The target, a YlxR family protein from Mesomycoplasma: MNLNYNRKCIVCQQVLHVTKLLRFVYKNKQVSIDDLSQNSKISGRGAYVCKQEDQIALLFKKRLLNRSFKTKINSEIYEQLLVEVEKNGQKRTP

The starting binder, a 117-residue nanobody: QVQLQESGGGLVQPGGSLRLSCAASGSTSNLVVSGWYRQAPGKQRELVAAISRGGSTVYADSVKGRFTISRDNAKNTVYLQMNSLKPEDTAVYYCTALDRFSMETYWGQGTQVTVSS

Predicted starting complex, target first:
């Protein structure tokens, strides 16, 4: 997929090209991580954070998805996302 | 402070099995993700498996179907069941735990697993 657009990071508020951002997608009361390499990521409200360990950590520390999605995201969902970020981070560091 | 202690490593023949244990002690109530990493000589440390407090799991592609991560919340212990072991699994295995509030990762001292060909 050709992703030629910019989005604002919800942690640092900088506007960056989406290839530098990790996307969280809210749909049907669930949150998932969108790798932006597949066309299936079109559906749902997105929130973006810089692909940097400290900014991703701050997102989880302060639960910033609650504000971005205007709903309370429960702790079990955040914990599942942390596990997924762990694997995704491993693949980003070849 | 959190302390992690691995056990269960050793020497095993190809095709064999081992079960690693990681006991957590200290201030463990805020640990939300636990995992196993491994490092073979001359290679980078890599994720093997991780498990959330609620039981969600991920695995490295190289170990899927052979390794199973699990946890016993009452014992503050995380396990890695390793089946169908291959020489390529030879490494030092490290237990990890992520603290929810600091977002910092604790590491154990490591346990050696050797799969002899």
């Amino acid at each position: 997929m050709n992703l030629n657009y910019n989005r604002k990071c919800i942690v640092c508020q900088q506007v960056l090209h989406v290839t530098k951002l990790l996307r969280f997608v809210y749909k049907n009361k669930q949150v998932s991580i969108d790798d932006l390499s597949q066309n299936s990521k079109i559906s749902g409200r997105g929130a973006y954070v810089c692909k940097q360990e400290d900014q991703i950590a701050l997102l989880f520390k302060k639960r910033l998805l609650n504000r971005s999605f205007k709903t309370k995201i429960n702790s079990e969902i955040y914990e599942q996302l942390l596990v997924e970020v762990e694997k995704n981070g491993q693949k980003r560091t070849p | 402070q959190v302390q992690l202690q691995e056990s269960g490593g050793g020497l095993v023949q190809p095709g064999g099995s081992l079960r690693l244990s990681c006991a957590a002690s200290g201030s463990t109530s805020n640990l939300v993700v636990s995992g196993w990493y491994r490092q073979a000589p001359g290679k980078q440390r890599e994720l093997v498996a991780a498990i959330s407090r609620g039981g969600s799991t991920v695995y490295a592609d190289s170990v899927k179907g052979r390794f199973t991560i699990s946890r016993d919340n009452a014992k503050n212990t995380v396990y890695l069941q390793m089946n169908s072991l291959k020489p390529e699994d030879t490494a030092v295995y490290y237990c990890t735990a992520l603290d929810r509030f600091s977002m910092e990762t604790y590491w154990g001292q490591g346990t050696q697993v050797t799969v002899s060909s």

The site lay mainly along the target's helical residues E79 to K87, where hydrophobic L82 and V83 sat among charged and polar neighbours. The binder's CDR1 and CDR2 loops and adjoining framework covered this stretch, while CDR3 also reached target A57, F60 and K61. Numbering is sequential along each chain, not by an antibody scheme. All structures and binding outcomes here were computed, and none was measured. Each mutant was compared with the template, the best design up to that point.

The first mutant was V32→F + R53→I. Both V32 in CDR1 and R53 in CDR2 rested against target E79, the arginine forming a salt bridge. The resulting complex was predicted to be far looser than the template's. No reliable pose emerged, but isoleucine cannot pair with a carboxylate, so losing the bridge was one plausible cost.

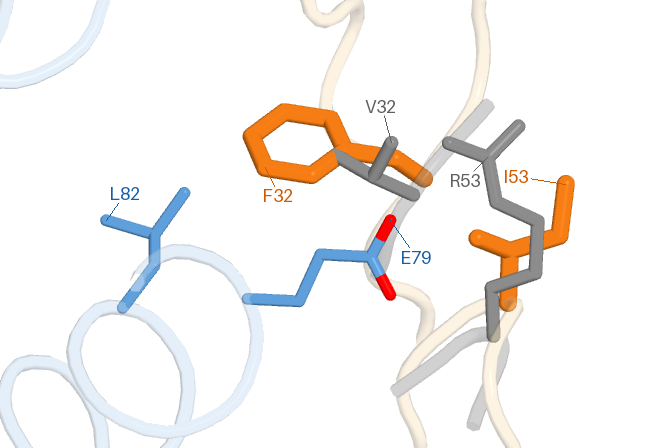
V32→F + R53→I near target E79 and L82, with old side chains gray, new ones orange and target residues blue. These views use one predicted model apiece and draw its polar contacts as dashes; the discussion ignores those that don't recur across predictions.

In V32→F + S56→N, the same change beside target E79 was joined by one at CDR2's S56, which touched target Q80. The computed effect was a large reduction in binding. Again the binder could not be placed with confidence. Suspicion fell on the bulky phenylalanine common to both mutants, although it had not been tested alone.

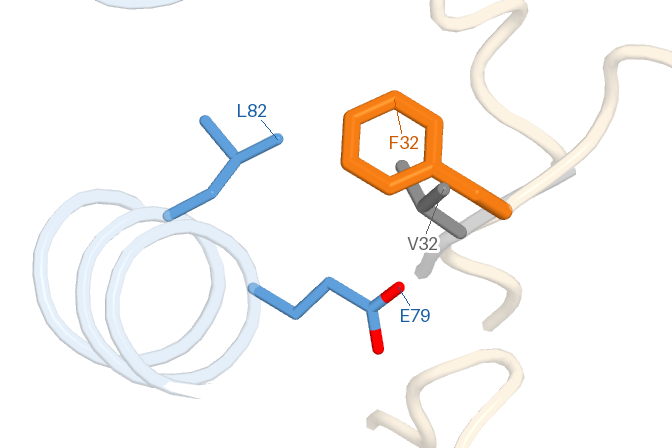
V32→F with target E79 and L82.

Next came A50→S + R100→I. A50 in CDR2 grazed target V83 and E86, while R100 in CDR3 hydrogen-bonded to the backbone of target K61 and lay near the like-charged target R63. Prediction placed this mutant far below the template. S50 gained a hydrogen bond to target E86, and I100 only brushed target L82. The new bond may not have repaid the cost of stripping water from a hydroxyl, or of losing the old bond.

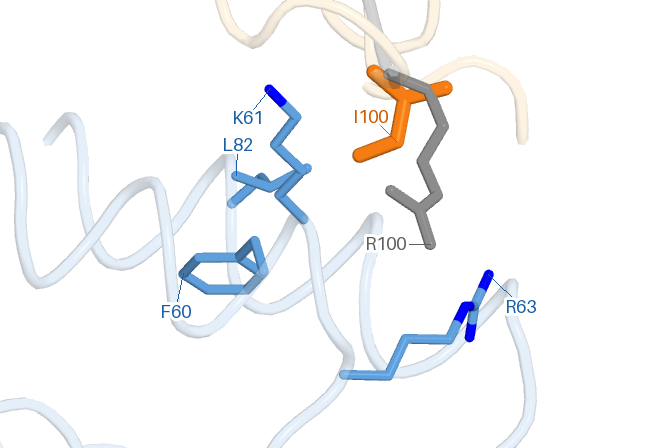
R100→I with target F60, K61, R63 and L82.

V33→W + R100→T replaced that arginine along with a CDR1 valine seated on target L82 and V83. With these substitutions, expected affinity fell sharply. There was no trustworthy pose to inspect, though tryptophan may have been too large for the valine's place against the helix.

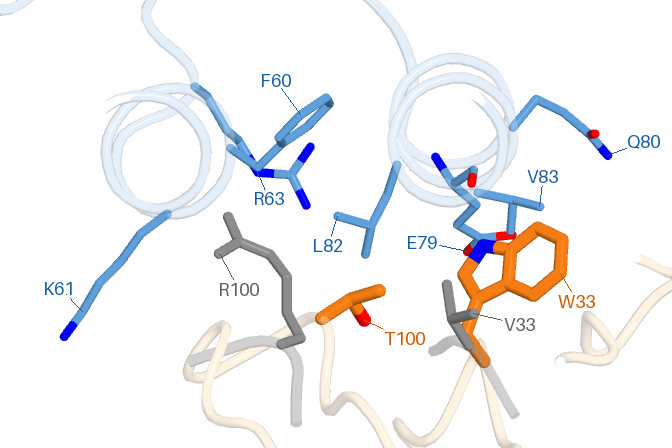
V33→W + R100→T with target residues including K61, R63, L82 and V83.

G54→P + R100→S altered the arginine again, plus a CDR2 glycine that skimmed target E79. This variant was modelled as the weaker binder. P54 settled against target E76 and E79, whereas S100 made no lasting contact. Proline's restricted backbone or the missing bond to target K61 could have outweighed the added packing.

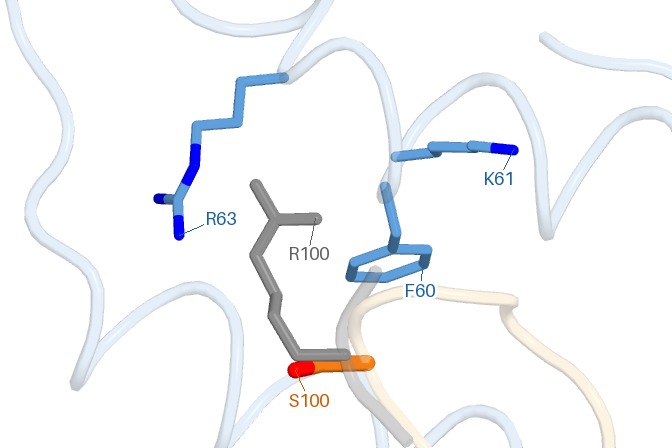
R100→S with target F60, K61 and R63.

Y59→H + F101→I changed two aromatics. Y59 in CDR2 had a backbone hydrogen bond with target K87, and F101 in CDR3 scarcely reached target K61. The predicted complex was about as tight as the template's, so neither substitution was kept. H59 and I101 only grazed those respective partners, suggesting that neither original ring contributed much.

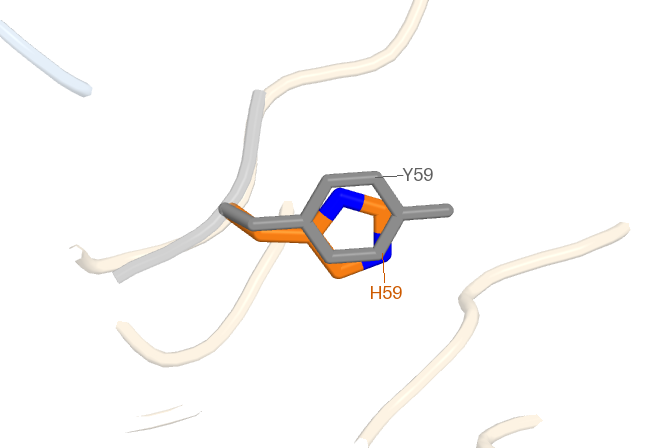
Y59→H, with no target residue near enough to draw.

L98→P + F101→S lay wholly in CDR3, replacing the leucine that leaned on target L82 and the peripheral phenylalanine. The effect on predicted binding was a severe loss, and no dependable pose was found. Proline may have both removed hydrophobic packing and distorted the base of the loop.

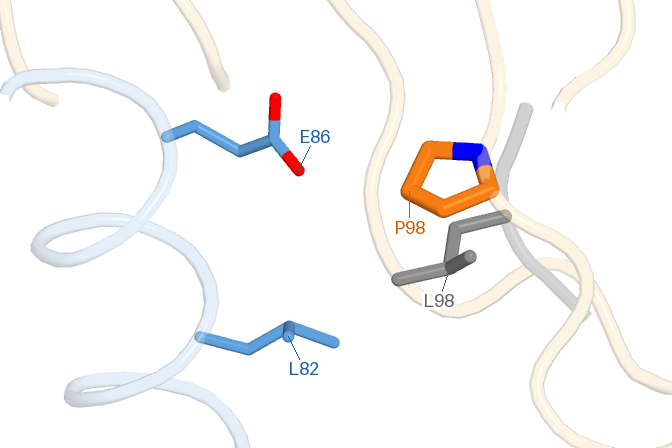
L98→P with target L82 and E86.

V32→T + S56→R revisited the residues facing target E79 and Q80. The calculation put it below the template. T32 hydrogen-bonded to target E79, and R56 both bonded to and lay against target Q80, but binder S52 lost its packing on E79. Exposed hydrogen bonds compete with water, so these perhaps added too little to compensate.

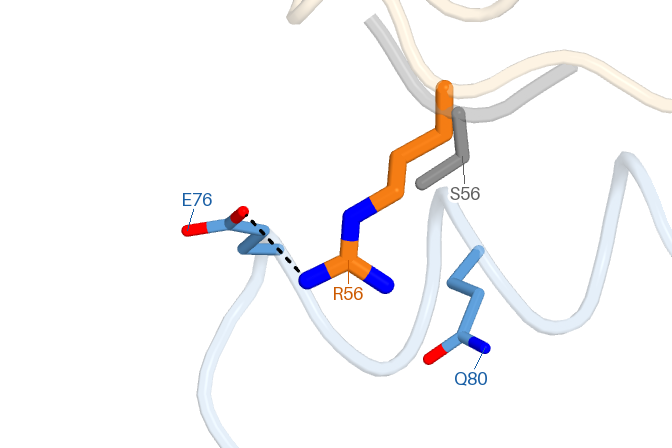
S56→R with target E76 and Q80.

V33→T + S56→Y changed the valine on target L82 and V83 and the serine on target Q80. With this pair in the binder, predicted affinity rose, and the mutant became the template. T33, similar in shape to valine, kept both contacts. Y56 stretched across target Q80, V83 and E84 and hydrogen-bonded to E84, while framework Y37 gained packing against target E86. The tyrosine's broad ring and polar tip offered a likely explanation, although the substitutions arrived together.

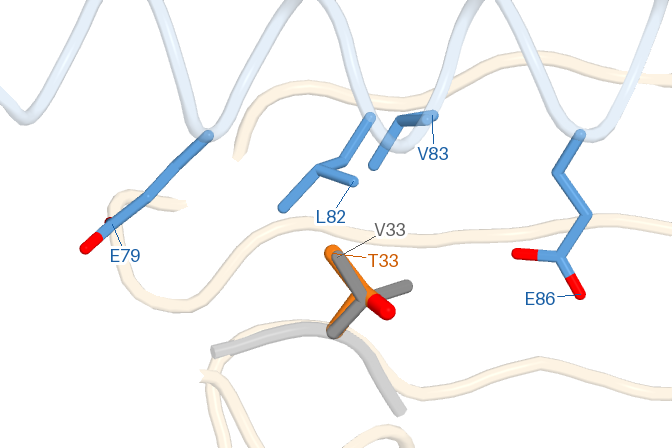
V33→T with target E79, L82, V83 and E86.

Y56→S + R100→M exchanged that tyrosine and the arginine, whose only notable interaction in the new template was its proximity to target R63. This variant was predicted to be much the weaker binder. M100 reached target L82, but S56 hardly touched target Q80 and V83, and the bond to E84 was gone. Methionine apparently could not make up for the ring.

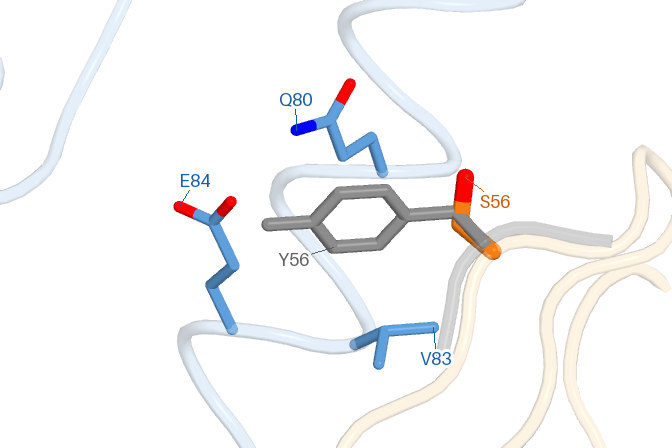
Y56→S with target Q80, V83 and E84.

T33→V + F101→L restored valine over target L82 and V83 and changed the residue grazing target K61. The modelled complex was about as tight as before, and the template stayed. V33 and L101 kept their predecessors' contacts, though binder Y37 lost its packing on target E86. Valine and threonine thus looked interchangeable, pointing to Y56 as the main source of the earlier gain.

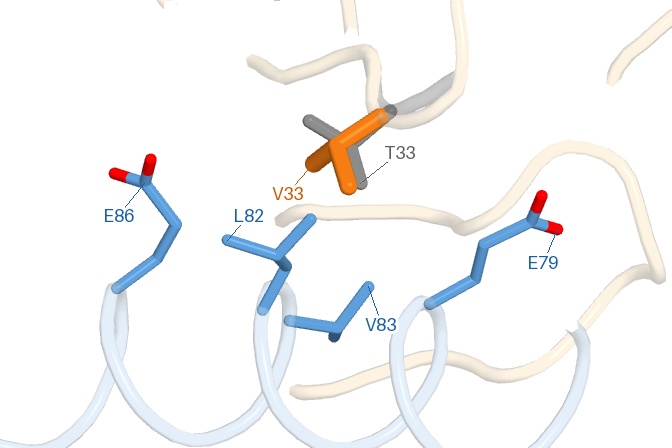
T33→V with target E79, L82, V83 and E86.

Y56→S + R100→W again replaced the tyrosine spanning target Q80, V83 and E84 and the arginine near target R63. The computed effect was a reduction in binding. S56 retained only Q80, but W100 lay against target F60, R63, Y78 and L82, and binder A50 and V58 picked up target V83 and E84, respectively. The drop was smaller than with methionine, so tryptophan's wider packing may have partly offset the missing tyrosine.

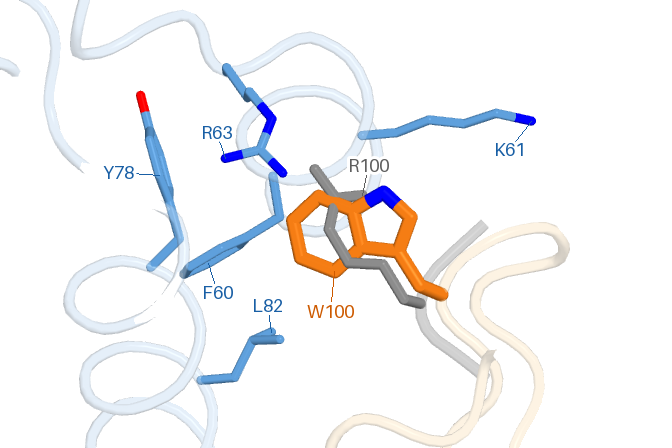
R100→W with target F60, K61, R63, Y78 and L82.

Y59→N + R100→G changed the residue with a backbone bond to target K87 and the arginine beside target R63. Prediction placed it above the template, which it replaced. N59 preserved the backbone bond, and G100 had no stable contact. Binder A50 now pressed on target V83, and binder K64 no longer sat close to target K87. Relief of repulsion between positive charges at both spots was a reasonable explanation, but neither substitution could be credited alone.

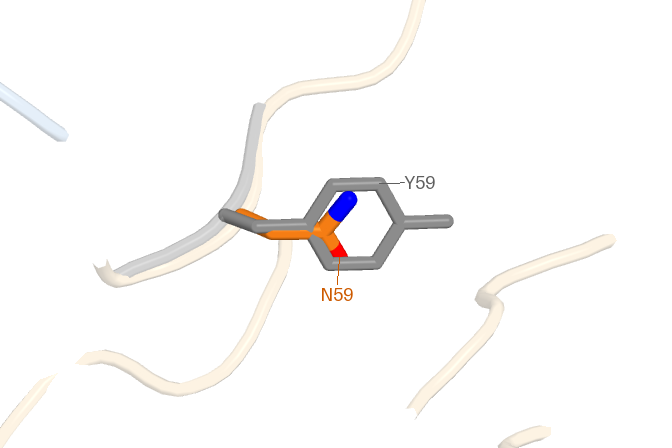
Y59→N, with no target residue close enough to appear.

V32→F + S52→T altered a CDR1 and a CDR2 residue that both lay against target E79. When these went in, expected affinity fell. F32 still touched E79, and T52 hydrogen-bonded to target E76 while contacting E79, Q80 and V83. Binder R53 gained contact with target E79 too, but binder T33 traded target L82 for E79. The larger residues may have nudged CDR1 off its hydrophobic footing.

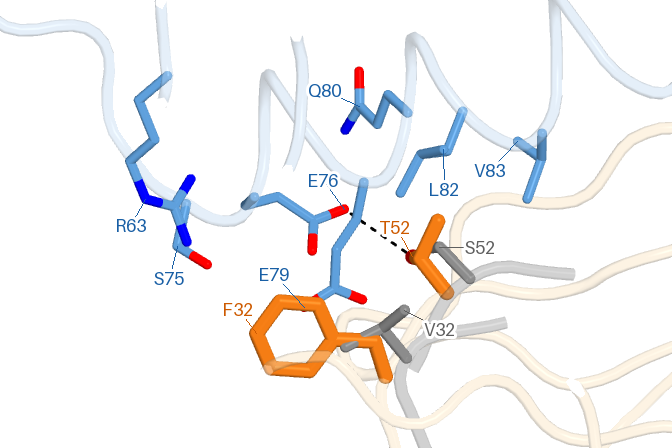
V32→F + S52→T with target residues including E76, E79, Q80, L82 and V83.

V32→F + L98→S replaced the valine on target E79 and the leucine on target L82. The variant was computed to bind far more weakly than the template. F32 stayed against E79, S98 hydrogen-bonded to target K91, and binder M103 now reached target L82, while binder A50 lost target V83. As with proline, removing leucine's hydrophobic contact was probably costly, though phenylalanine may have shared the blame.

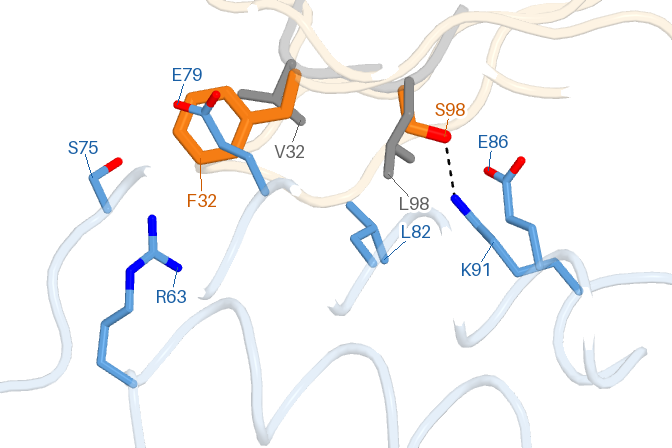
V32→F + L98→S with target residues including E79, L82, E86 and K91.

A50→D + R53→K changed the alanine against target V83 and the arginine bridged to target E79. The predicted complex was much looser than the template's. D50 still touched V83 but brought a negative charge next to target E86, and K53 scarcely reached E79. Binder T33 and Y37 lost packing on target L82 and E86, respectively, although binder T105 gained target R92. Repulsion and the lost salt bridge probably both mattered.

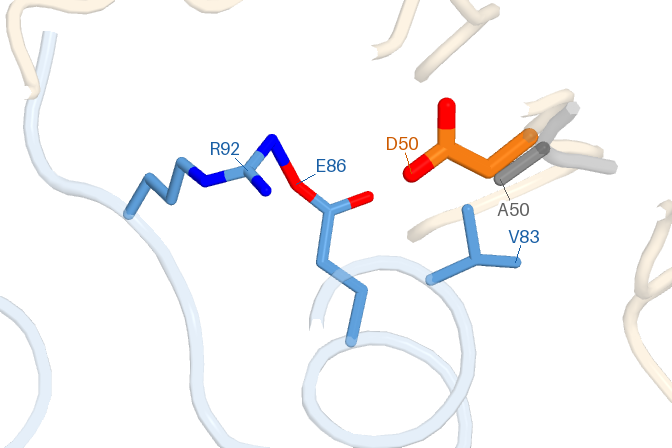
A50→D with target V83, E86 and R92.

T33→P + V58→Y replaced the threonine on target L82 and V83 and a CDR2 valine on target V83 and K87. The modelled effect was a steep decline in binding. With no credible pose, contacts could not explain it, though proline might have bent CDR1 or tyrosine crowded the helix.

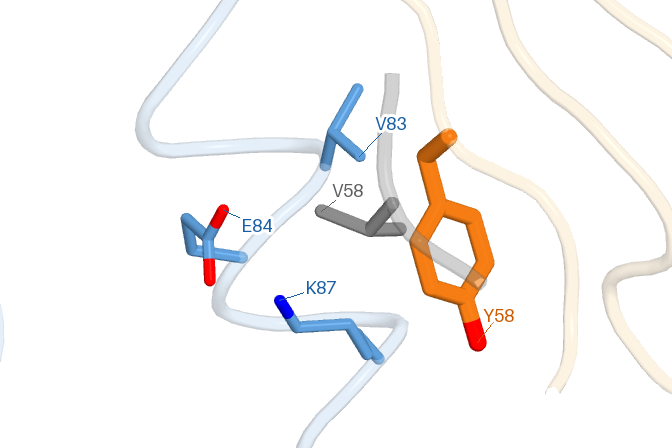
V58→Y with target V83, E84 and K87.

Y56→G + S102→P exchanged the tyrosine over target Q80, V83 and E84 and a CDR3 serine that brushed target K61. The calculation ranked it far below the template. G56 merely grazed target Q80 and P102 made no persistent contact, though binder R53 added packing on target E79. This matched the other losses of Y56, with proline a possible further cost.

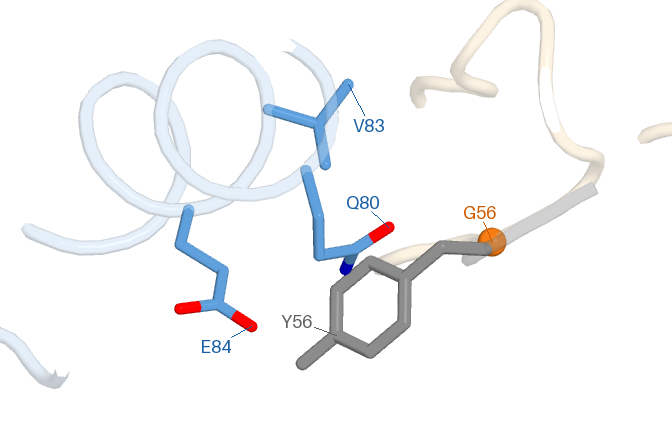
Y56→G with target Q80, V83 and E84.

The best design overall carried V33→T + S56→Y + Y59→N + R100→G. It was predicted to bind far better than the starting nanobody, with a confidently modelled interface.

Its sequence was: QVQLQESGGGLVQPGGSLRLSCAASGSTSNLVTSGWYRQAPGKQRELVAAISRGGYTVNADSVKGRFTISRDNAKNTVYLQMNSLKPEDTAVYYCTALDGFSMETYWGQGTQVTVSS

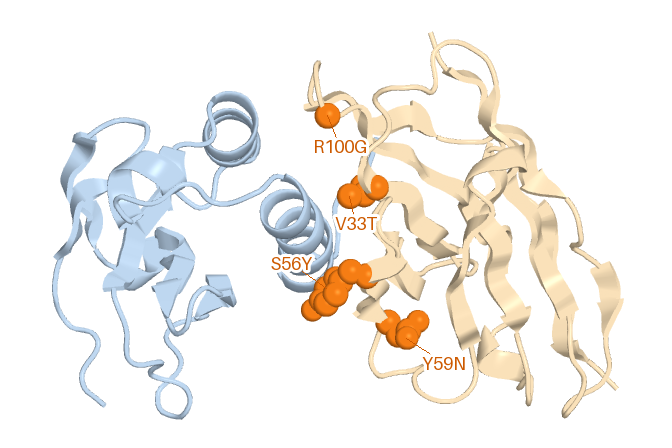
The final complex, with the target pale blue, the binder pale orange and side chains that differ from the start as orange spheres.

For this target, the predictions favored covering its L82 and V83 with compact or aliphatic binder residues: threonine or valine at 33, alanine at 50, valine at 58 and leucine at 98. The best-supported preference was tyrosine at binder position 56, lying along the helix and bonding to target E84. Around that centre, binder R53 and D61 formed salt bridges with target E79 and K87, and binder Y37 bonded to target E86. Binder L47 covered target E86, K87 and Q90, and binder M103 covered target A57, F60 and K61. Of these surrounding residues only R53 was varied, so the case for the others rested on modelled contacts.

The predictions also favored keeping like charges apart, with glycine at binder position 100 alongside asparagine at 59, and they tolerated other hydrophobic residues at 101. They disfavored mutants with aromatic bulk at binder positions 32, 33 or 58, proline at 33 or 98, a polar or acidic residue at 50, or a replacement for R53, Y56 or L98. Because substitutions always came in pairs, each of these preferences remained an inference, but extra hydrogen bonds repeatedly failed to rescue mutants that gave up existing packing.